How does a protein grip a helical surface that is crowded with acidic side chains, yet broken by hydrophobic patches and the occasional positive charge? Charged partners must shed water to pair up, and nonpolar ones must fit the space available. That is the problem posed by YqaH, a small protein from Bacillota, approached here with a nanobody. All structures and binding outcomes below come from prediction rather than measurement.

Target sequence, possibly a single domain: MNTNHFLKADVPIAKRKIESAEELSIMLSEALRDGDYEEAISLAGSIKVLTEDISRLANKGRLYETALKMQQQGINLTVVSRCIG

Starting binder: QVQLVESVGGLVQPGDSLRLSCAASGPTADKYYMAWFRQVPGKEREFVSHITLSGRAQYADSVEGRFTISRDSAKRTVYLQMNTLAPEDTAAYYCAAIPKNHYLSRYADEYDSWGQGTLVTVSS

The two are predicted to dock like this:
Amino acid sequence: MNTNHFLKADVPIAKRKIESAEELSIMLSEALRDGDYEEAISLAGSIKVLTEDISRLANKGRLYETALKMQQQGINLTVVSRCIG
Amino acid sequence: QVQLVESVGGLVQPGDSLRLSCAASGPTADKYYMAWFRQVPGKEREFVSHITLSGRAQYADSVEGRFTISRDSAKRTVYLQMNTLAPEDTAAYYCAAIPKNHYLSRYADEYDSWGQGTLVTVSS
Repeated sequence: MNTNHFLKADVPIAKRKIESAEELSIMLSEALRDGDYEEAISLAGSIKVLTEDISRLANKGRLYETALKMQQQGINLTVVSRCIG
Repeated sequence: QVQLVESVGGLVQPGDSLRLSCAASGPTADKYYMAWFRQVPGKEREFVSHITLSGRAQYADSVEGRFTISRDSAKRTVYLQMNTLAPEDTAAYYCAAIPKNHYLSRYADEYDSWGQGTLVTVSS
């Protein structure tokens, strides 16, 4: 599991969400094979929520990494800190 | 919001069985996934089991093969059948619920609705 793009503080929660999404994906596949389509729809919705959360955490970490790299290059962080929030 | 009421627990001997129930009530009760957690004093709430809408169950390793979760959607109730109880199963057992537009989780902090808990004691 690649976690290099998360903030250190976010790594535990990101790992939990990724593992949950993987588990639900297996359940989705099983539901489809069994013809449990209402269950499959519900599981797909849950996976969507998890993957959106993971994406937000990844984007936060990538923005911070960019800001840190700019600071190390002497770029004015005042502008960057407004973008990170 | 959903209200959760667990059945009364009990004091049992090692090897005994006990069945817990949790009834969900409220206008949106059918829109929640349900799970069981347990807590030994001084420790965090520990995942026991959860169940999908179609009855697909998952279990903590420590209870798999001994405990069975089931649901009755007409009664809006989940059950936990606990067989072959051992002293390490002694805990307060909690029913938990999470909205269907979220996701089933093994982590207690993802659940927003909780029962008051019921004590199960397995004598040594």

Numbering runs sequentially along each chain, without an antibody scheme. At the outset, the binder's CDR1 reaches the target's Ser42, CDR2 meets the acidic stretch from Glu30 to Glu39, and CDR3 touches Arg16, Glu23, Ser46 and Leu50. Each step mutates the best design so far.

The first step, R56H in CDR2, is computed to be neutral for binding. The binder's Arg56 forms salt bridges with target Asp34 and Asp36 and rests on Glu30 and Ala31. Histidine gives up the salt bridges but keeps the packing and hydrogen-bonds to Asp34, which may compensate. The starting design stays.

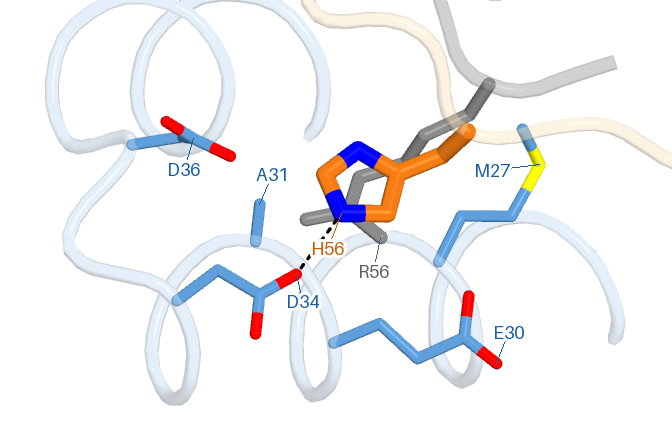
R56H beside target Glu30, Ala31, Asp34 and Asp36, with the old side chain gray, the new one orange and target residues blue. These views use one predicted model apiece and draw its polar contacts as dashes; some don't hold up in repeat predictions, and the text doesn't count them.

With Y107N included, the binder is predicted to underperform the starting design. Tyr107, in CDR3, lies against target Arg16, and an aromatic face suits an arginine neighbor. The small amide offers no such face, and the variant cannot be placed reliably on the target.

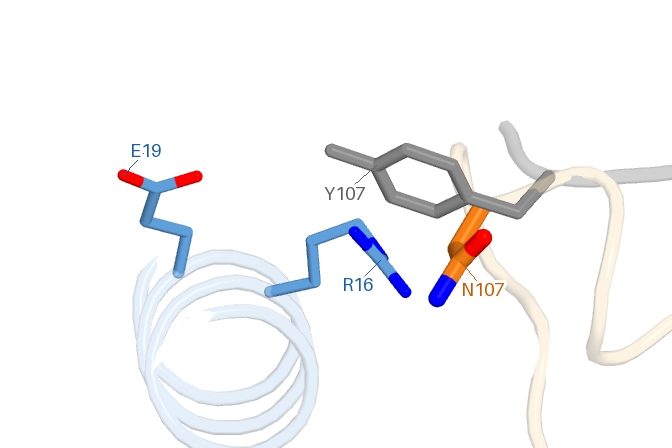
Y107N with target Arg16 and Glu19.

Once Y107R is made, binding is expected to decrease. Again no dependable pose emerges. Arginine has the size that asparagine lacks, but it would bring a like charge toward target Arg16.

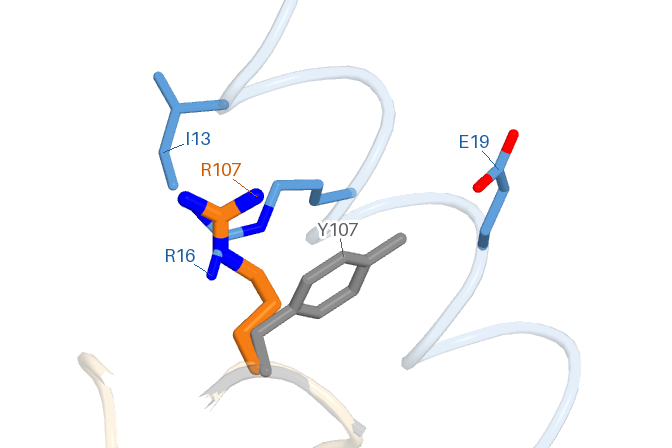
Y107R laid onto the earlier design's pose, with target Ile13, Arg16 and Glu19.

For Y107F, the prediction is no difference. Phenylalanine rests on target Arg16 as tyrosine does, suggesting that the ring matters more than the hydroxyl. Tyr107 is retained.

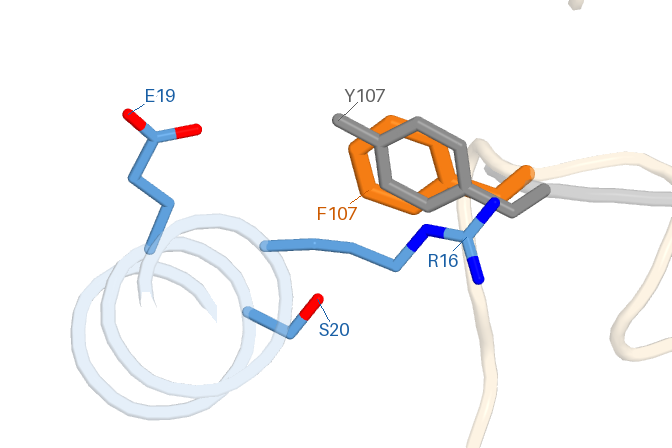
Y107F with target Arg16, Glu19 and Ser20.

With H102R in CDR3, the modelled binder outbinds the starting design and becomes the best design so far. Both residues hydrogen-bond to target Ser46 through the backbone, so direct contacts do not explain the gain. Added positive charge may suit an acidic target at longer range.

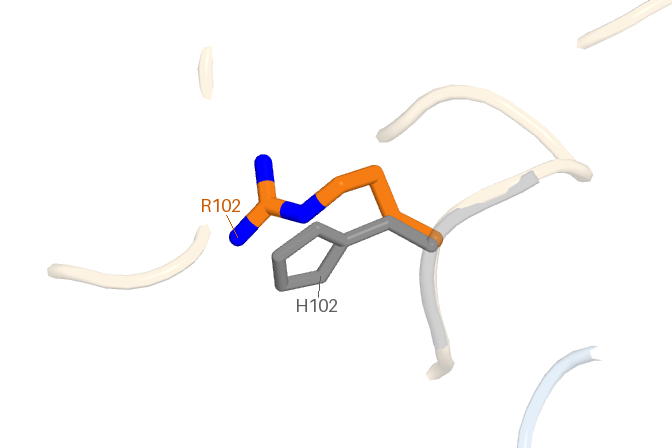
H102R, with no target residue near enough to draw.

R106Y greatly weakens predicted affinity. It removes the salt bridge from CDR3 to target Glu23, and no trustworthy pose remains. A neutral ring apparently cannot replace that charge pair.

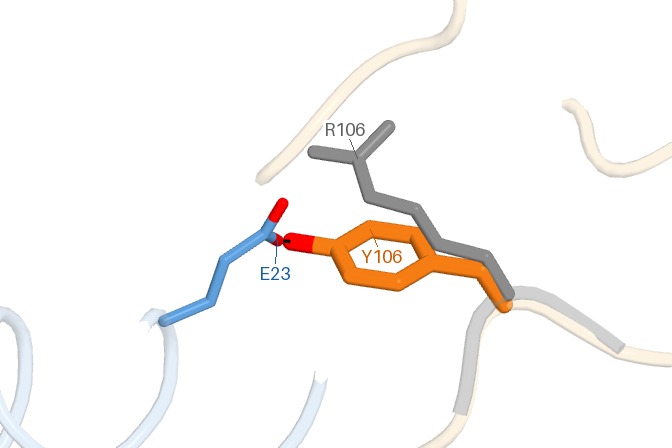
R106Y with target Glu23.

The paired mutation Q58L/K100V is computed to favor binding, and both changes are carried forward. In CDR2, Leu58 lies against target Glu23 and Met27 as glutamine did, offering methionine a more hydrophobic partner. In CDR3, position 100 only grazes target Ser42 and Ser46, before and after. The binder's Thr52 also gains packing on Met27. Neither mutation can be credited alone.

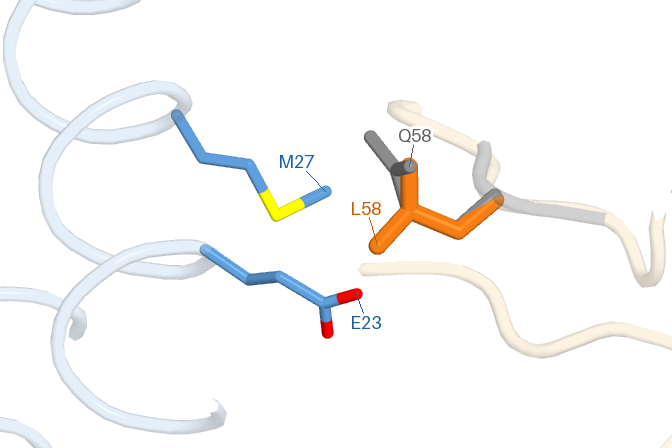
Q58L with target Glu23 and Met27.

Carrying L58W, the binder is expected to fall short of the best design so far. Tryptophan keeps leucine's contacts with target Glu23 and Met27 and extends to Ile26. Touching more surface does not help here, perhaps because the rigid ring fits awkwardly.

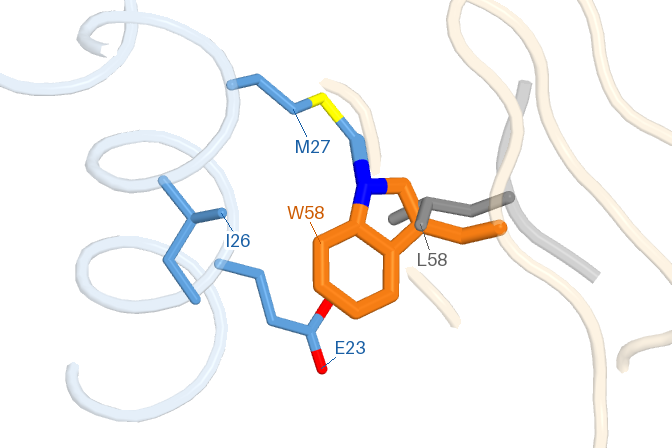
L58W with target Glu23, Ile26 and Met27.

After L104I, predicted binding drops steeply. Either isomer at this CDR3 position merely brushes target Leu24, so the contacts leave the loss unexplained. Branching next to the backbone might disturb the loop's shape.

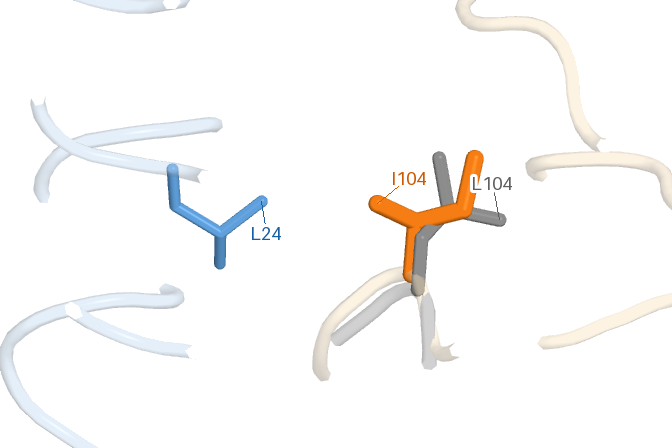
L104I with target Leu24.

For S54N in CDR2, the computed verdict is little change. Asparagine preserves the backbone hydrogen bond and packing with target Glu39, though it loses the bond made by serine's side chain, which therefore seems dispensable. Ser54 stays.

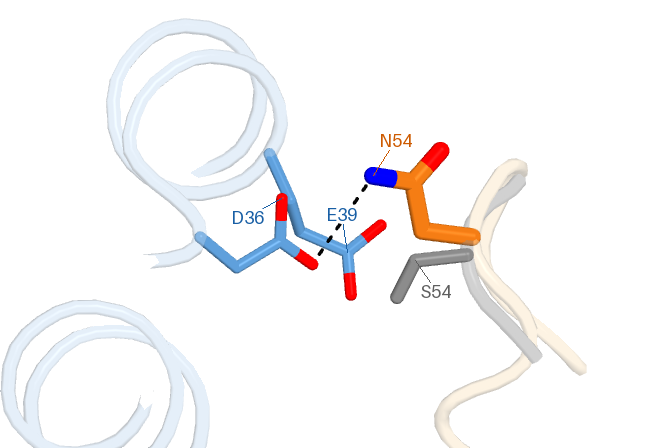
S54N with target Asp36 and Glu39.

With R56V/L58P in place, the binder is predicted to bind far more weakly and has no reliable pose. Valine cannot reproduce Arg56's salt bridges, which by now include target Glu39 alongside Asp34 and Asp36. Proline replaces the leucine on target Met27 and constrains the backbone. Either change, or both, could be responsible.

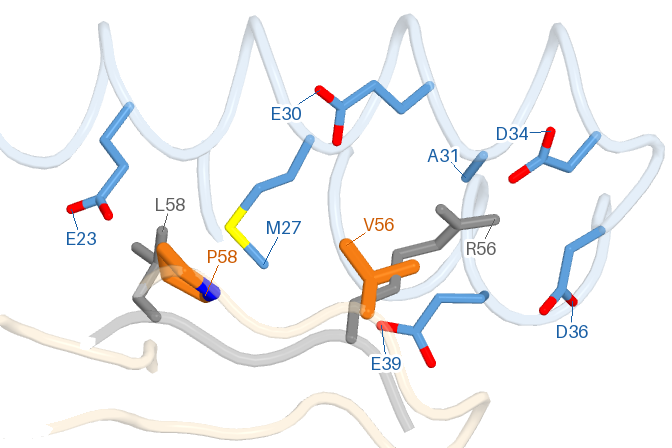
R56V/L58P with target Glu23, Met27, Glu30, Asp34, Asp36 and Glu39.

R56K sharply reduces modelled affinity. Lysine still pairs with target Asp34 and Asp36 but loses Glu39, and the binder's Leu58 comes off target Met27. Positive charge alone is apparently insufficient. Since histidine was tolerated in the starting design, a broad, flat group that donates hydrogen bonds may matter.

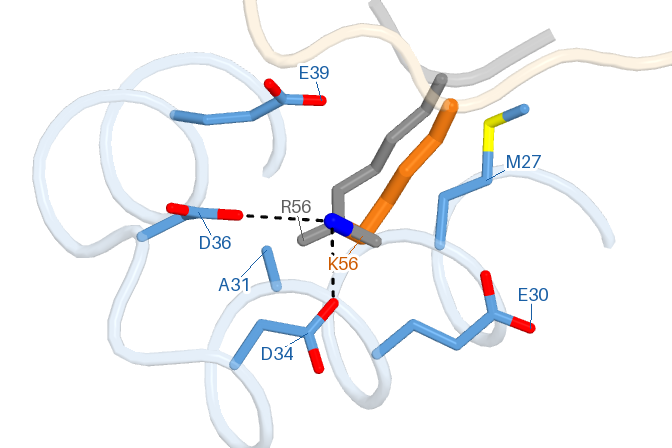
R56K with target Met27, Glu30, Asp34, Asp36 and Glu39.

L58Y is computed to be unfavorable for binding. Tyrosine stays on target Met27 and trades packing on Glu23 for a hydrogen bond to Glu30. Elsewhere, the binder's Arg56 and Glu110 lose their salt bridges to target Glu39 and Arg16, respectively, and its Arg102 approaches the like-charged target Lys17. Accommodating the ring seems to shift the wider interface.

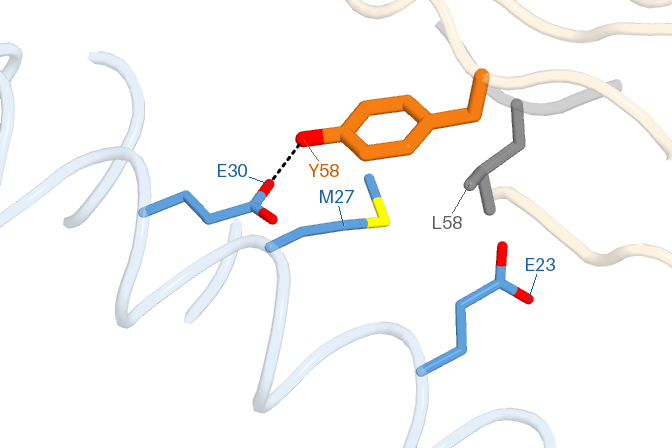
L58Y with target Glu23, Met27 and Glu30.

With N101F included, predicted binding closely tracks the best design so far. Both side chains at this CDR3 position only skim target Val49, so the ring seems to find little to bury itself against. Asn101 remains.

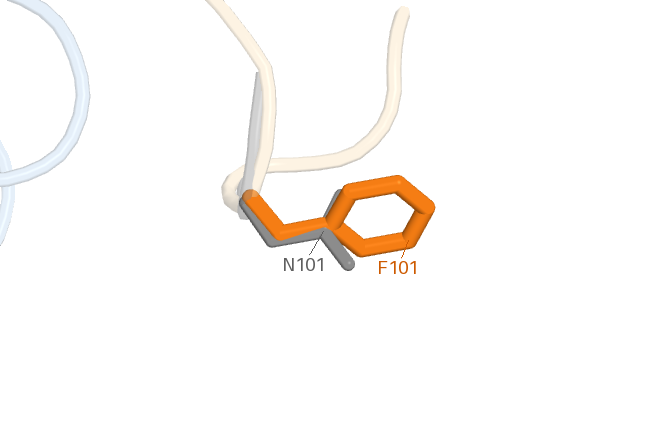
N101F, with no target residue near enough to draw.

Once R56N is introduced, binding is expected to fall greatly. The short amide hydrogen-bonds to target Glu39 but abandons Glu30, Ala31, Asp34 and Asp36, and the binder's Ser54 loses its backbone bond to Glu39. Hydrogen bonding seems inadequate without the reach to cover this acidic patch.

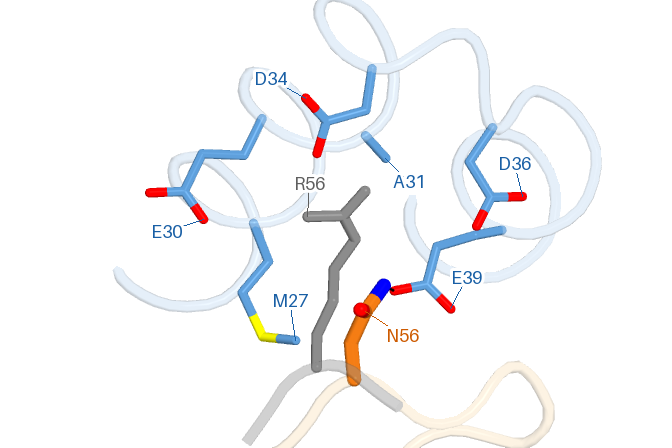
R56N with target Glu30, Ala31, Asp34, Asp36 and Glu39.

For L58R, the prediction is stronger binding, and the mutation is kept. Arginine maintains the packing on target Met27 while forming a salt bridge with Glu30, which the binder's Arg56 now pairs with too. A flexible hydrocarbon stem with a charged tip plausibly suits a methionine flanked by glutamates better than leucine or a bulky ring does.

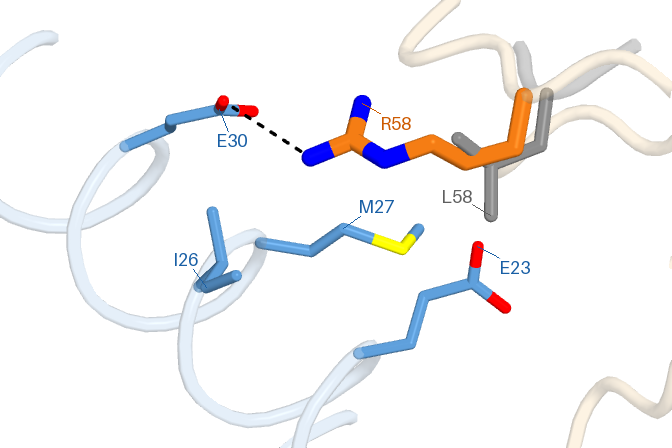
L58R with target Glu23, Ile26, Met27 and Glu30.

With R106D in place, the modelled binder falls far behind the best design so far. Aspartate would face the like charge of target Glu23 and makes no lasting contact. The binder's Arg58 turns to Glu23 instead, and both it and Arg56 lose their salt bridges to target Glu30. Together with the tyrosine result, this points to a need for positive charge at 106.

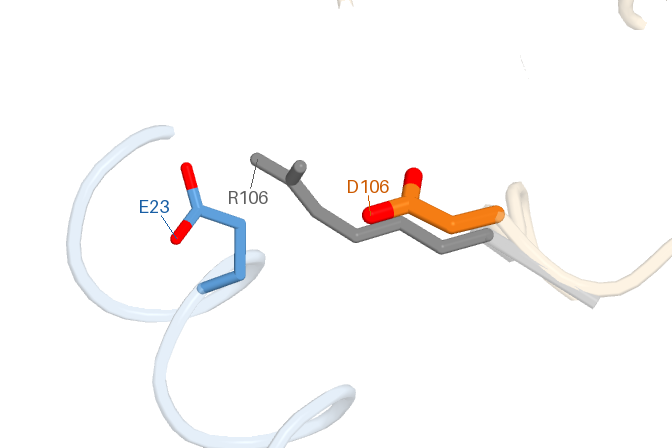
R106D with target Glu23.

E110D in CDR3 improves predicted affinity and is carried forward. By this stage Glu110 only grazes target Arg16 and Lys17, and the shorter aspartate has no persistent target contact. The binder's Arg58 gains a salt bridge to target Glu23, so the benefit may be indirect.

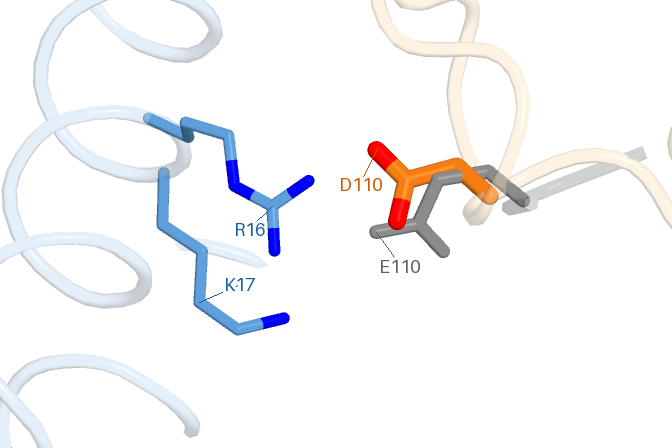
E110D with target Arg16 and Lys17.

L104M/Y107A is computed to be strongly detrimental to binding. Met104 reaches target Met27, and the binder's Asp110 gains a salt bridge to target Arg16. Ala107 still touches Arg16 but lacks the ring and the hydrogen bond that tyrosine now makes to target Glu19. Earlier substitutions at both positions proved costly, so the loss cannot be assigned to either.

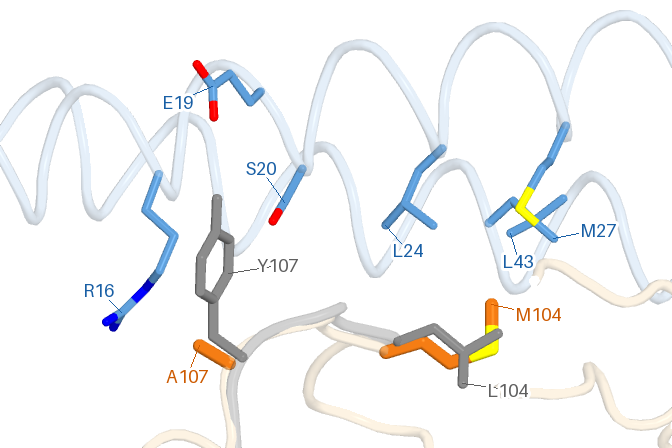
L104M/Y107A with target Arg16, Glu19, Leu24 and Met27.

The best design overall carries Q58R/K100V/H102R/E110D. It is predicted to bind far better than the starting design, with a confidently modelled interface.

Final binder: QVQLVESVGGLVQPGDSLRLSCAASGPTADKYYMAWFRQVPGKEREFVSHITLSGRARYADSVEGRFTISRDSAKRTVYLQMNTLAPEDTAAYYCAAIPVNRYLSRYADDYDSWGQGTLVTVSS

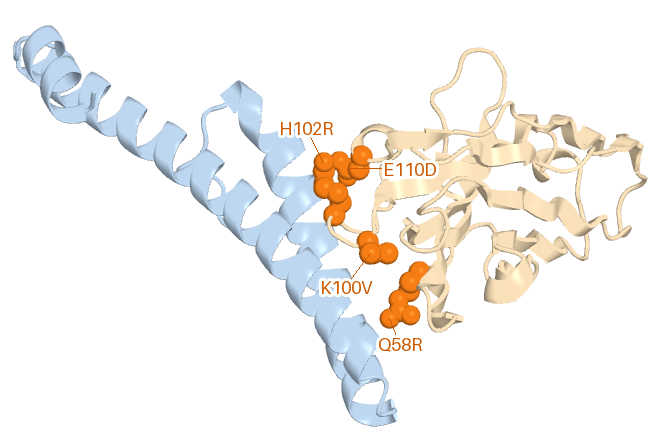
The final complex, with the target pale blue, the binder pale orange and the side chains that differ from the start as orange spheres.

The predictions favor a binder that meets this target's acidic residues with arginines. Arg56 spans target Glu30, Asp34, Asp36 and Glu39; Arg58 covers target Met27 while pairing with Glu23 and Glu30; and Arg106 also holds Glu23. Target Arg16 is best served by an aromatic ring at binder position 107, with the binder's Asp109 supplying a salt bridge.

Around these, the binder's Thr52 and Ser54 hydrogen-bond to target Glu39, its Tyr33 bonds to target Ser42, and its Tyr103 lies over target Ser46, Val49 and Leu50. Of those positions, only 54 was varied. Arg102 and Asp110 are favored for reasons their own contacts do not reveal, and Val100 is supported only as part of a pair.

The predictions argue against lysine or asparagine at 56, large aromatics at 58, tyrosine or an acid at 106, and loss of the ring at 107. They also favor leaving Leu104 in place, slight as its contact with the target is.